A loop cysteine marked one side of the binding site on the target, a lipocalin-like domain-containing protein from Bacteroidota. In the starting model, two helices of a 64-residue minibinder lay across this cysteine and a nearby hydrophobic loop. All structures and binding outcomes described here were computed rather than measured.

Target sequence: MKSYLYLILLGFGLACSTDNPDPADQLAGTWRLITYCKPATSSTCTTVTIPSGKGVFITFDHSGAFTEFYENTIPVEYGFLGCGPGRYAVEGNDVRIIAGCMSSSNGRLMPFTFLTSNRIVIRPFSTGDYVFVRQ

Starting binder: QYSLPFRQFLRFMAIYAREYIESKPGEKYTADELKELFSDFFEIHGYSPDEIEVAHRILEKLAQ

Backbone model:
């Protein structure tokens, strides 16, 4: 009886073959910026926390569009890119964002990391972490 | 002659520099304060030193 149960449990172990979610599918949606570290020197930054009455949002849609949305604030007060809508593509552990004001037609490649399924860090600068929460 | 992306940025910069100034009526602004306000945007959008110098000249005029 118990040996038979172990064989069944070993057979059900094959259900663990689920791959990690595609990063592009996981990134899709709307994200609220909650805190970020603005570069101050090449190795230091100044932490900024956005007050609850103000909102900075970015959207990665399934068609590859990137947009920003601001509530009760402007980009020079609290912001991410600030300038214009654009496109994005996921390239491994990086997101390439091609915004309308960017000098390169290839945009900027930014490392990103999921802390949880609902919390990401995007690094447009080597010392600046931008922490977002899924909406 | 400047690229389309940079001309769009200069418009963005002029708009938000004015809004920043107007949000603090009666305050005095240095050109260096305005330049620092946009320094992250110059870098994240990848402008050349020559483009940044053009932007700085505009911010200096706004700060007078």
């Amino acid at each position: 009886m118990k040996s038979y149960l172990y064989l069944i449990l070993l057979g059900f172990g094959l259900a663990c073959s689920t791959d990690n979610p595609d990063p592009a599918d996981q990134l899709a949606g709307t994200w609220r910026l909650i805190t970020y570290c603005k570069p101050a020197t090449s190795s230091t930054c100044t932490t900024v926390t956005i007050p609850s009455g103000k909102g900075v949002f970015i959207t990665f849609d399934h068609s590859g569009a990137f947009t920003e949305f601001y509530e009760n604030t402007i980009p020079v007060e609290y912001g991410f890119l600030g300038c214009g809508p654009g496109r994005y593509a996921v390239e491994g552990n990086d997101v390439r964002i091609i915004a309308g004001c960017m000098s390169s037609s290839n945009g900027r490649l930014m490392p990103f990391t999921f802390l949880t399924s609902n919390r990401i860090v995007i690094r447009p600068f080597s010392t600046g972490d931008y922490v977002f929460v899924r909406q | 002659q400047y690229s389309l992306p940079f001309r769009q940025f200069l418009r963005f910069m002029a708009i938000y520099a004015r809004e920043y100034i107007e949000s603090k009526p009666g305050e005095k602004y240095t050109a260096d304060e305005l330049k620092e306000l946009f320094s992250d945007f110059f870098e994240i959008h990848g402008y050349s030193p020559d483009e940044i110098e053009v932007a700085h000249r505009i911010l200096e005029k706004l700060a007078q």

Each step altered the template, meaning the best design up to that point.

## Step 1

Leucine in place of Phe41 (helix 2) and glutamate in place of Asp50 (helix 3) were examined, and predicted binding was enhanced. The smaller Leu41 kept target Leu81 but released Pro75 and Val76, while binder Tyr16 gained a hydrogen bond to the target's Gly82 backbone. Position 50 made no lasting contact, although its contribution was not isolated. Both changes were carried forward.

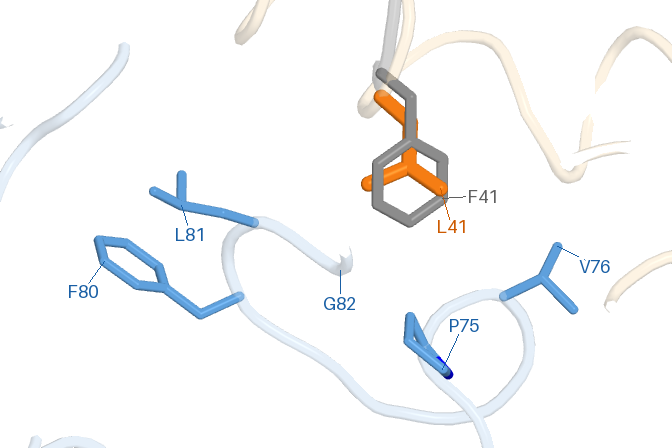
Leucine (orange) in place of Phe41 (gray), with target Pro75, Val76 and Leu81 in blue. Throughout, dashed lines are the polar contacts of just the one model drawn; the text follows the consensus of the predictions, so the two can differ.

## Step 2

With leucine in place of Gln8 (helix 1) and isoleucine in place of His45 (helix 2), the binder was predicted to underperform the template greatly. Histidine had rested against target Leu81, Cys101 and Met102 and hydrogen-bonded to the Leu81 backbone. Isoleucine, branched and nonpolar, retained only backbone bonds with Ser103. Position 8 shifted from target Cys101 to Gly100.

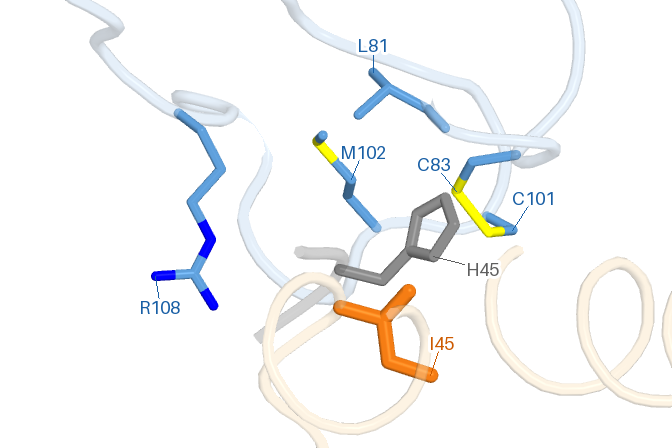
Isoleucine in place of His45, with target Leu81, Cys101 and Met102.

## Step 3

Modelled affinity with leucine in place of Asp40 (helix 2) and arginine in place of His45 was sharply reduced. Leu40 reached target Tyr36 and Phe125. Arg45 hydrogen-bonded to the target backbone but gave up packing against Leu81 and Met102, and binder Phe9 and Phe12 lost their cysteine contacts. The new interactions may not have repaid that loss.

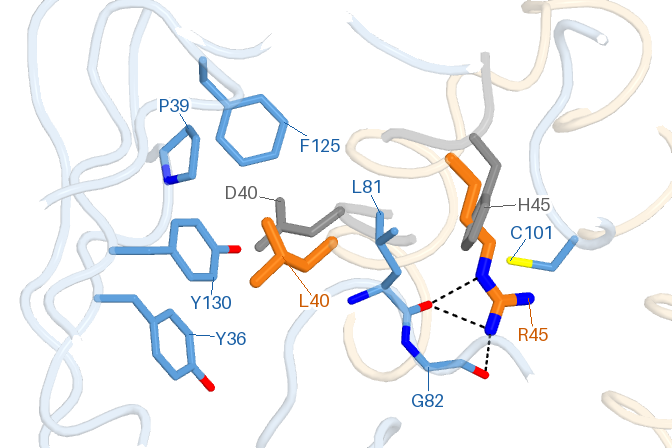
Arginine in place of His45 and leucine in place of Asp40, with target Tyr36, Leu81 and Phe125.

## Step 4

For arginine in place of Gln8 and aspartate in place of Leu37 (helix 2), the direction of predicted binding was upward. Arg8 exchanged contact with target Cys101 for a hydrogen bond to the Gly100 backbone. Where leucine had grazed target Val76, Asp37 bonded through its backbone to target Lys38. Either bond may have helped, and both changes entered the template.

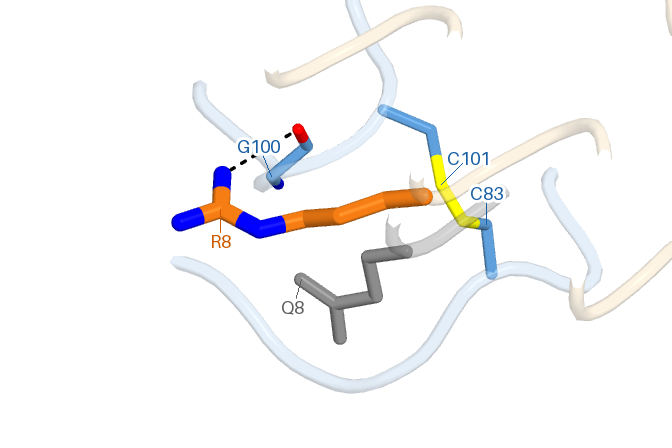
Arginine in place of Gln8, with target Gly100 and Cys101.

## Step 5

Aspartate in place of Phe38 and valine in place of Glu43, both in helix 2, greatly weakened predicted binding. Position 38 lost target Val76, a nonpolar partner better suited to a ring than to a carboxylate. Val43 preserved the backbone bond to target Arg108 and contact with Phe125, but no longer reached Pro39.

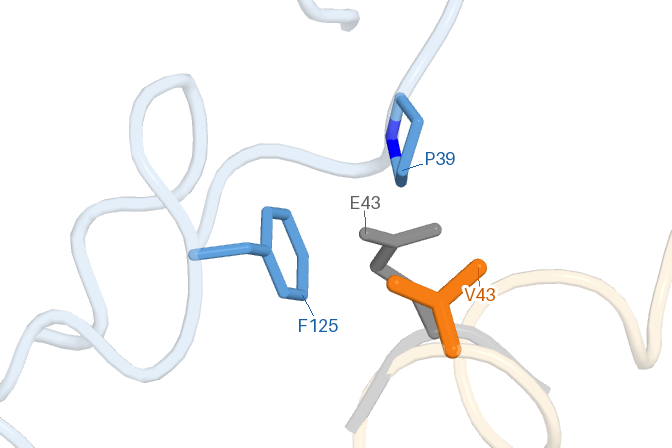
Valine in place of Glu43, with target Pro39 and Phe125.

## Step 6

Aspartate in place of Arg8 and threonine in place of Ser39 (helix 2) were examined, and computed binding was greatly diminished. The original residues had hydrogen-bonded to the target backbone at Gly100 and Pro39, respectively. Aspartate's side chain cannot donate such a bond, but the variant could not be placed reliably, leaving the cause uncertain.

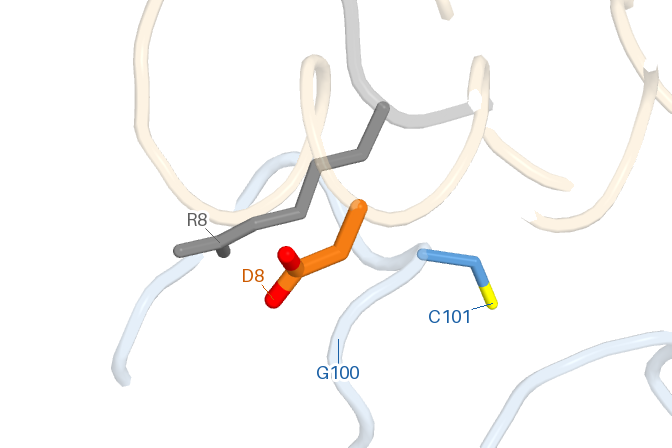
Aspartate in place of Arg8, with target Gly100 and Cys101.

## Step 7

With histidine in place of Phe12 (helix 1), isoleucine in place of Phe38, serine in place of Asp40 and valine in place of Leu41, the binder was expected to fall far below the template. The replaced residues had touched target Cys83, Val76 and Pro75 and formed a salt bridge with target Lys38. No dependable arrangement emerged to show which mattered.

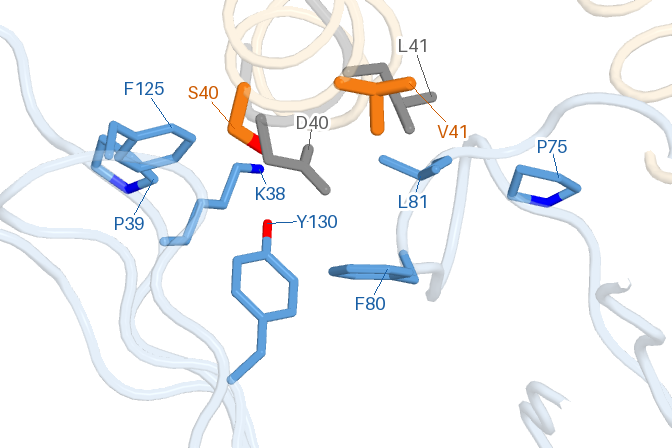
Serine in place of Asp40 and valine in place of Leu41, with target Lys38 and Pro75.

## Step 8

Predicted affinity with phenylalanine in place of Asp37 and valine in place of Glu43 was much reduced. The template had made backbone bonds from these positions to target Lys38 and Arg108, whereas the variant's placement was uncertain. Val43 had now appeared in two poor variants, though never alone.

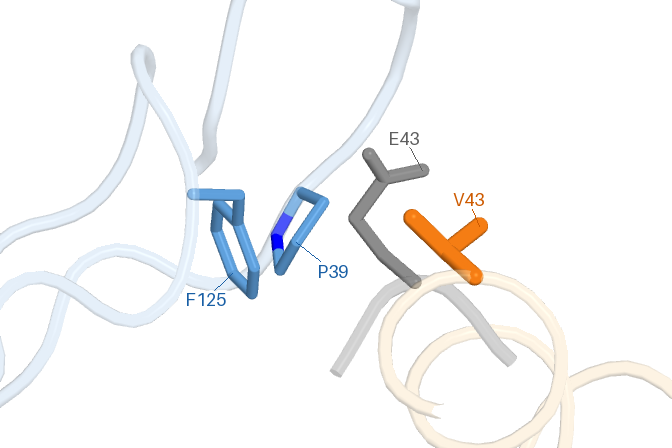
Valine in place of Glu43, with target Pro39 and Phe125.

## Step 9

For phenylalanine in place of Arg8 and leucine in place of Phe9, the direction of modelled binding was steeply downward. These helix 1 neighbours had engaged target Gly100 and Cys101. Removing a hydrogen-bond donor and reshaping the adjacent packing may have contributed, but no trustworthy complex was obtained.

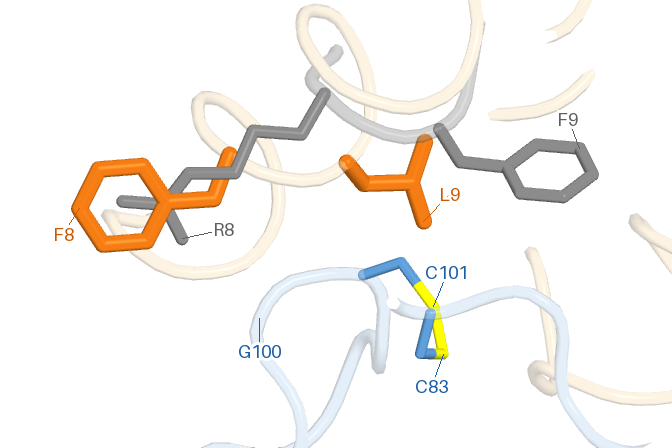
Phenylalanine in place of Arg8 and leucine in place of Phe9, with target Gly100 and Cys101.

## Step 10

Glutamine in place of both Tyr16 and Glu19 (helix 1), leucine in place of Asp37 and arginine in place of Asp40 improved predicted binding. Asp40 had formed a salt bridge with target Lys38. Arg40 instead lay against target Tyr36, Lys38 and Phe125 and hydrogen-bonded to Tyr130 and the backbones of Pro75, Gly79 and Phe80. A long side chain tipped with donors plausibly suited this cluster of acceptors.

Gln16 traded target Ile74 for packing and a backbone hydrogen bond at Val76, which Leu37 also contacted. Position 19 stayed peripheral. All four changes were carried forward, their individual contributions unresolved.

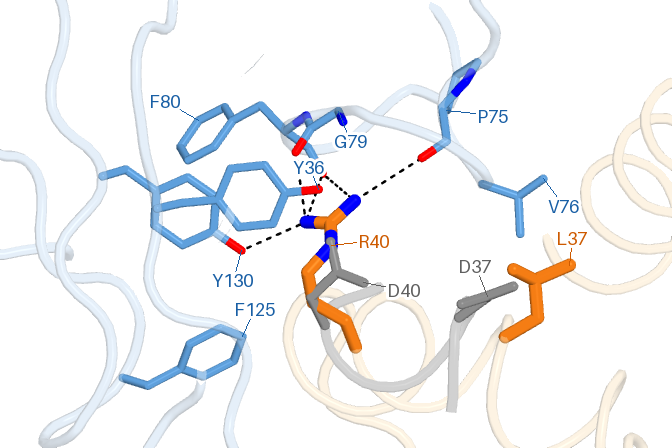
Arginine in place of Asp40 and leucine in place of Asp37, with target Tyr36, Val76, Phe80 and Tyr130.

## Step 11

Aspartate in place of Arg40 and proline in place of Leu41 were examined, and predicted binding was severely diminished. The arginine's network gave way to contact with target Pro39 alone, and position 41 lost Val76. Proline, which lacks a backbone amide hydrogen, may also have distorted helix 2.

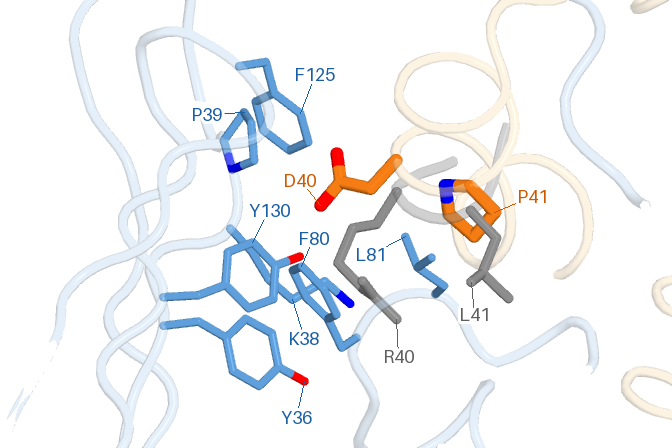
Aspartate in place of Arg40 and proline in place of Leu41, with target Tyr36, Pro39 and Phe80.

## Step 12

With aspartate in place of Arg8, asparagine in place of Tyr20 (helix 1), isoleucine in place of Leu37 and leucine in place of His45, the binder was predicted to trail far behind the template. Tyr20 and Leu37 had covered target Val76, while Arg8 and His45 had met the target's Cys101 loop. The new complex was too uncertain to interpret.

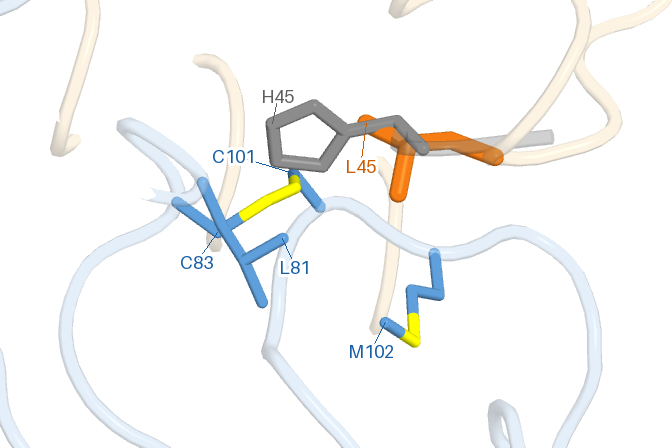
Leucine in place of His45, with target Leu81, Cys101 and Met102.

## Step 13

Computed affinity with glutamine in place of Arg8, tryptophan in place of Phe9 and phenylalanine in place of both Tyr20 and His45 was greatly reduced. Trp9 and Phe20 kept their partners, but Gln8 lost target Gly100. Phe45 still met target Cys101 and Met102 yet lost Leu81 and the Ser103 bonds, suggesting that a ring alone could not replace histidine.

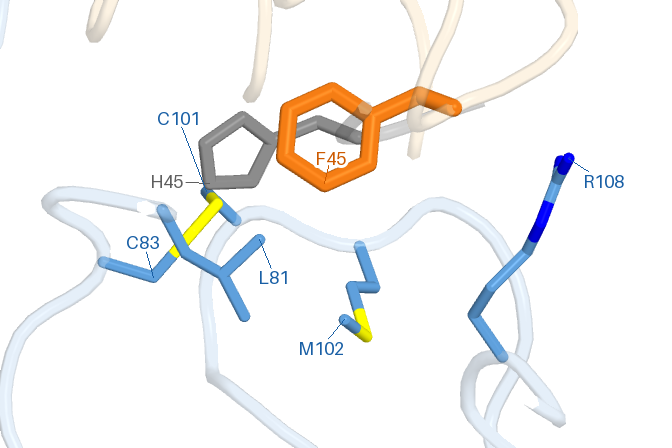
Phenylalanine in place of His45, with target Leu81, Cys101 and Met102.

## Step 14

For glutamine in place of Tyr20 and phenylalanine in place of Leu37, predicted binding moved sharply downward. Both positions still touched target Val76, although binder Leu41 no longer did. The contacts did not explain so large a decline.

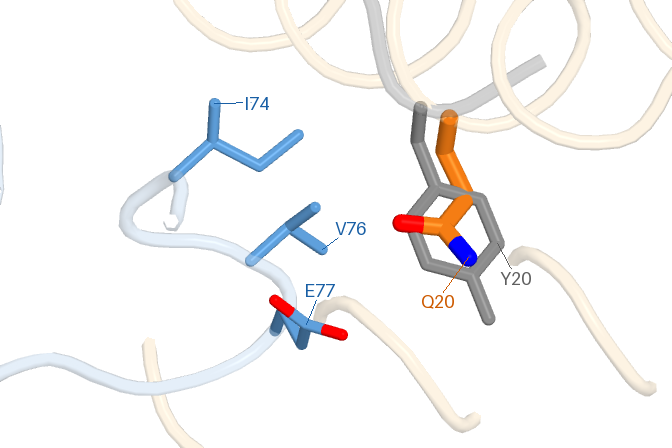
Glutamine in place of Tyr20, with target Ile74, Val76 and Glu77.

## Step 15

Arginine in place of Phe12 and phenylalanine in place of Arg40 weakened modelled binding. Arg12 kept target Cys83 but lost Pro75 and Gly82. Phe40 lay against target Lys38, Pro39 and Val76 without arginine's hydrogen bonds, and this packing may have limited the cost.

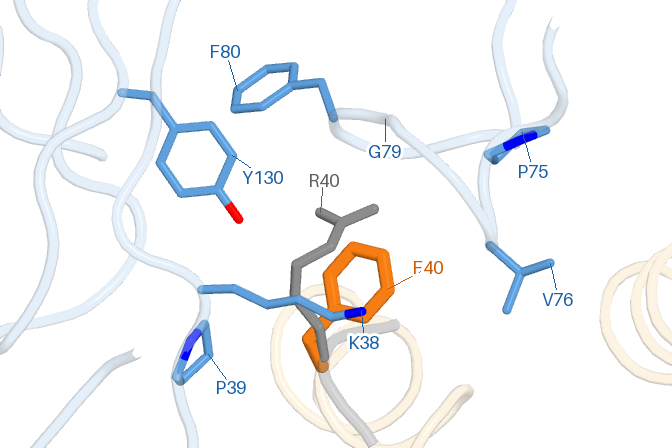
Phenylalanine in place of Arg40, with target Lys38, Pro39 and Val76.

## Step 16

Isoleucine in place of both Phe9 and Leu41 was examined, and predicted binding was greatly diminished. Position 9 moved from target Cys101 to Ser103, while Ile41 kept Val76. Binder Phe12 left target Pro75 and Cys83 for Cys101, and binder Gln16 lost its hydrogen bond, suggesting that helix 1 had shifted.

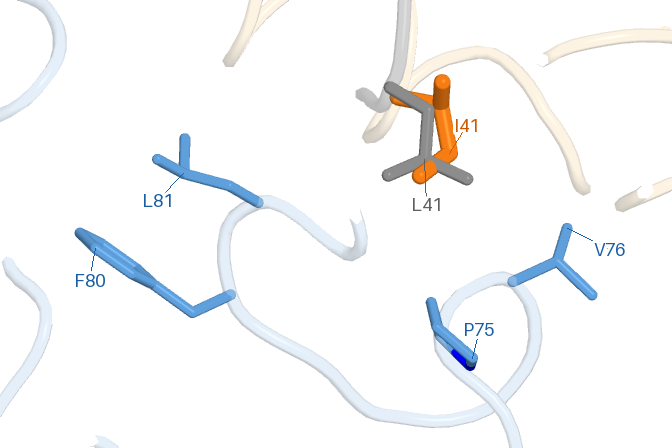
Isoleucine in place of Leu41, with target Pro75, Val76 and Leu81.

## Step 17

With tyrosine in place of Phe12, valine in place of Leu37, proline in place of Arg40 and phenylalanine in place of Glu43, the binder was expected to underperform the template by a wide margin. Tyr12 lost target Pro75, Val37 only brushed Val76, and Phe43 lost Arg108 and Phe125. Pro40 made none of arginine's hydrogen bonds and may have strained the helix.

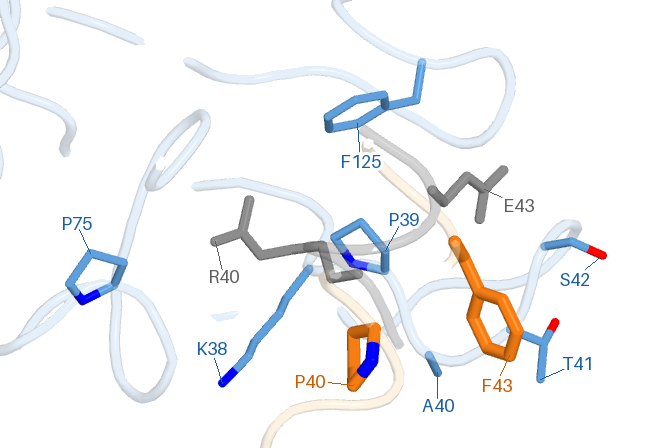
Proline in place of Arg40 and phenylalanine in place of Glu43, with target Pro39, Thr41 and Phe125.

## Final design and site preferences

The step 10 design was the best overall, with predicted binding far above that of the start. It carried Arg8, Gln16, Gln19, Arg40, Leu41 and Glu50, with position 37 returned to leucine.

Final binder: QYSLPFRRFLRFMAIQARQYIESKPGEKYTADELKELFSRLFEIHGYSPEEIEVAHRILEKLAQ

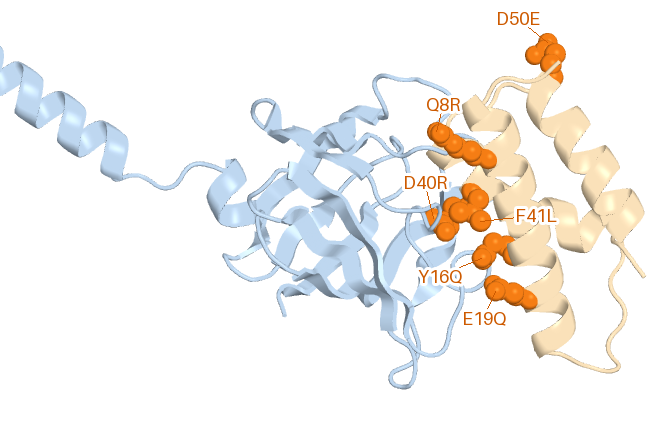
The final complex, with the target pale blue, the binder pale orange and side chains that differ from the start as orange spheres.

Because changes always came in groups, preferences at single positions remained inferences. The predictions favored two polar anchors on binder helix 2: Arg40, donating hydrogen bonds to the target backbone at Pro75, Gly79 and Phe80, and His45, fitting against target Leu81, Cys101 and Met102. Between them, binder Glu43 and Ile44 met target Arg108 and Phe125. Target Val76 was best surrounded by the nonpolar surfaces of Tyr20, Leu37, Phe38 and Leu41, with Gln16 bonding to its backbone. Near the target's cysteines, the models favored arginine at binder position 8 and phenylalanines at 9 and 12. They disfavored combinations that replaced His45 or either of those phenylalanines, put aspartate at 8 or 38, or introduced proline into helix 2.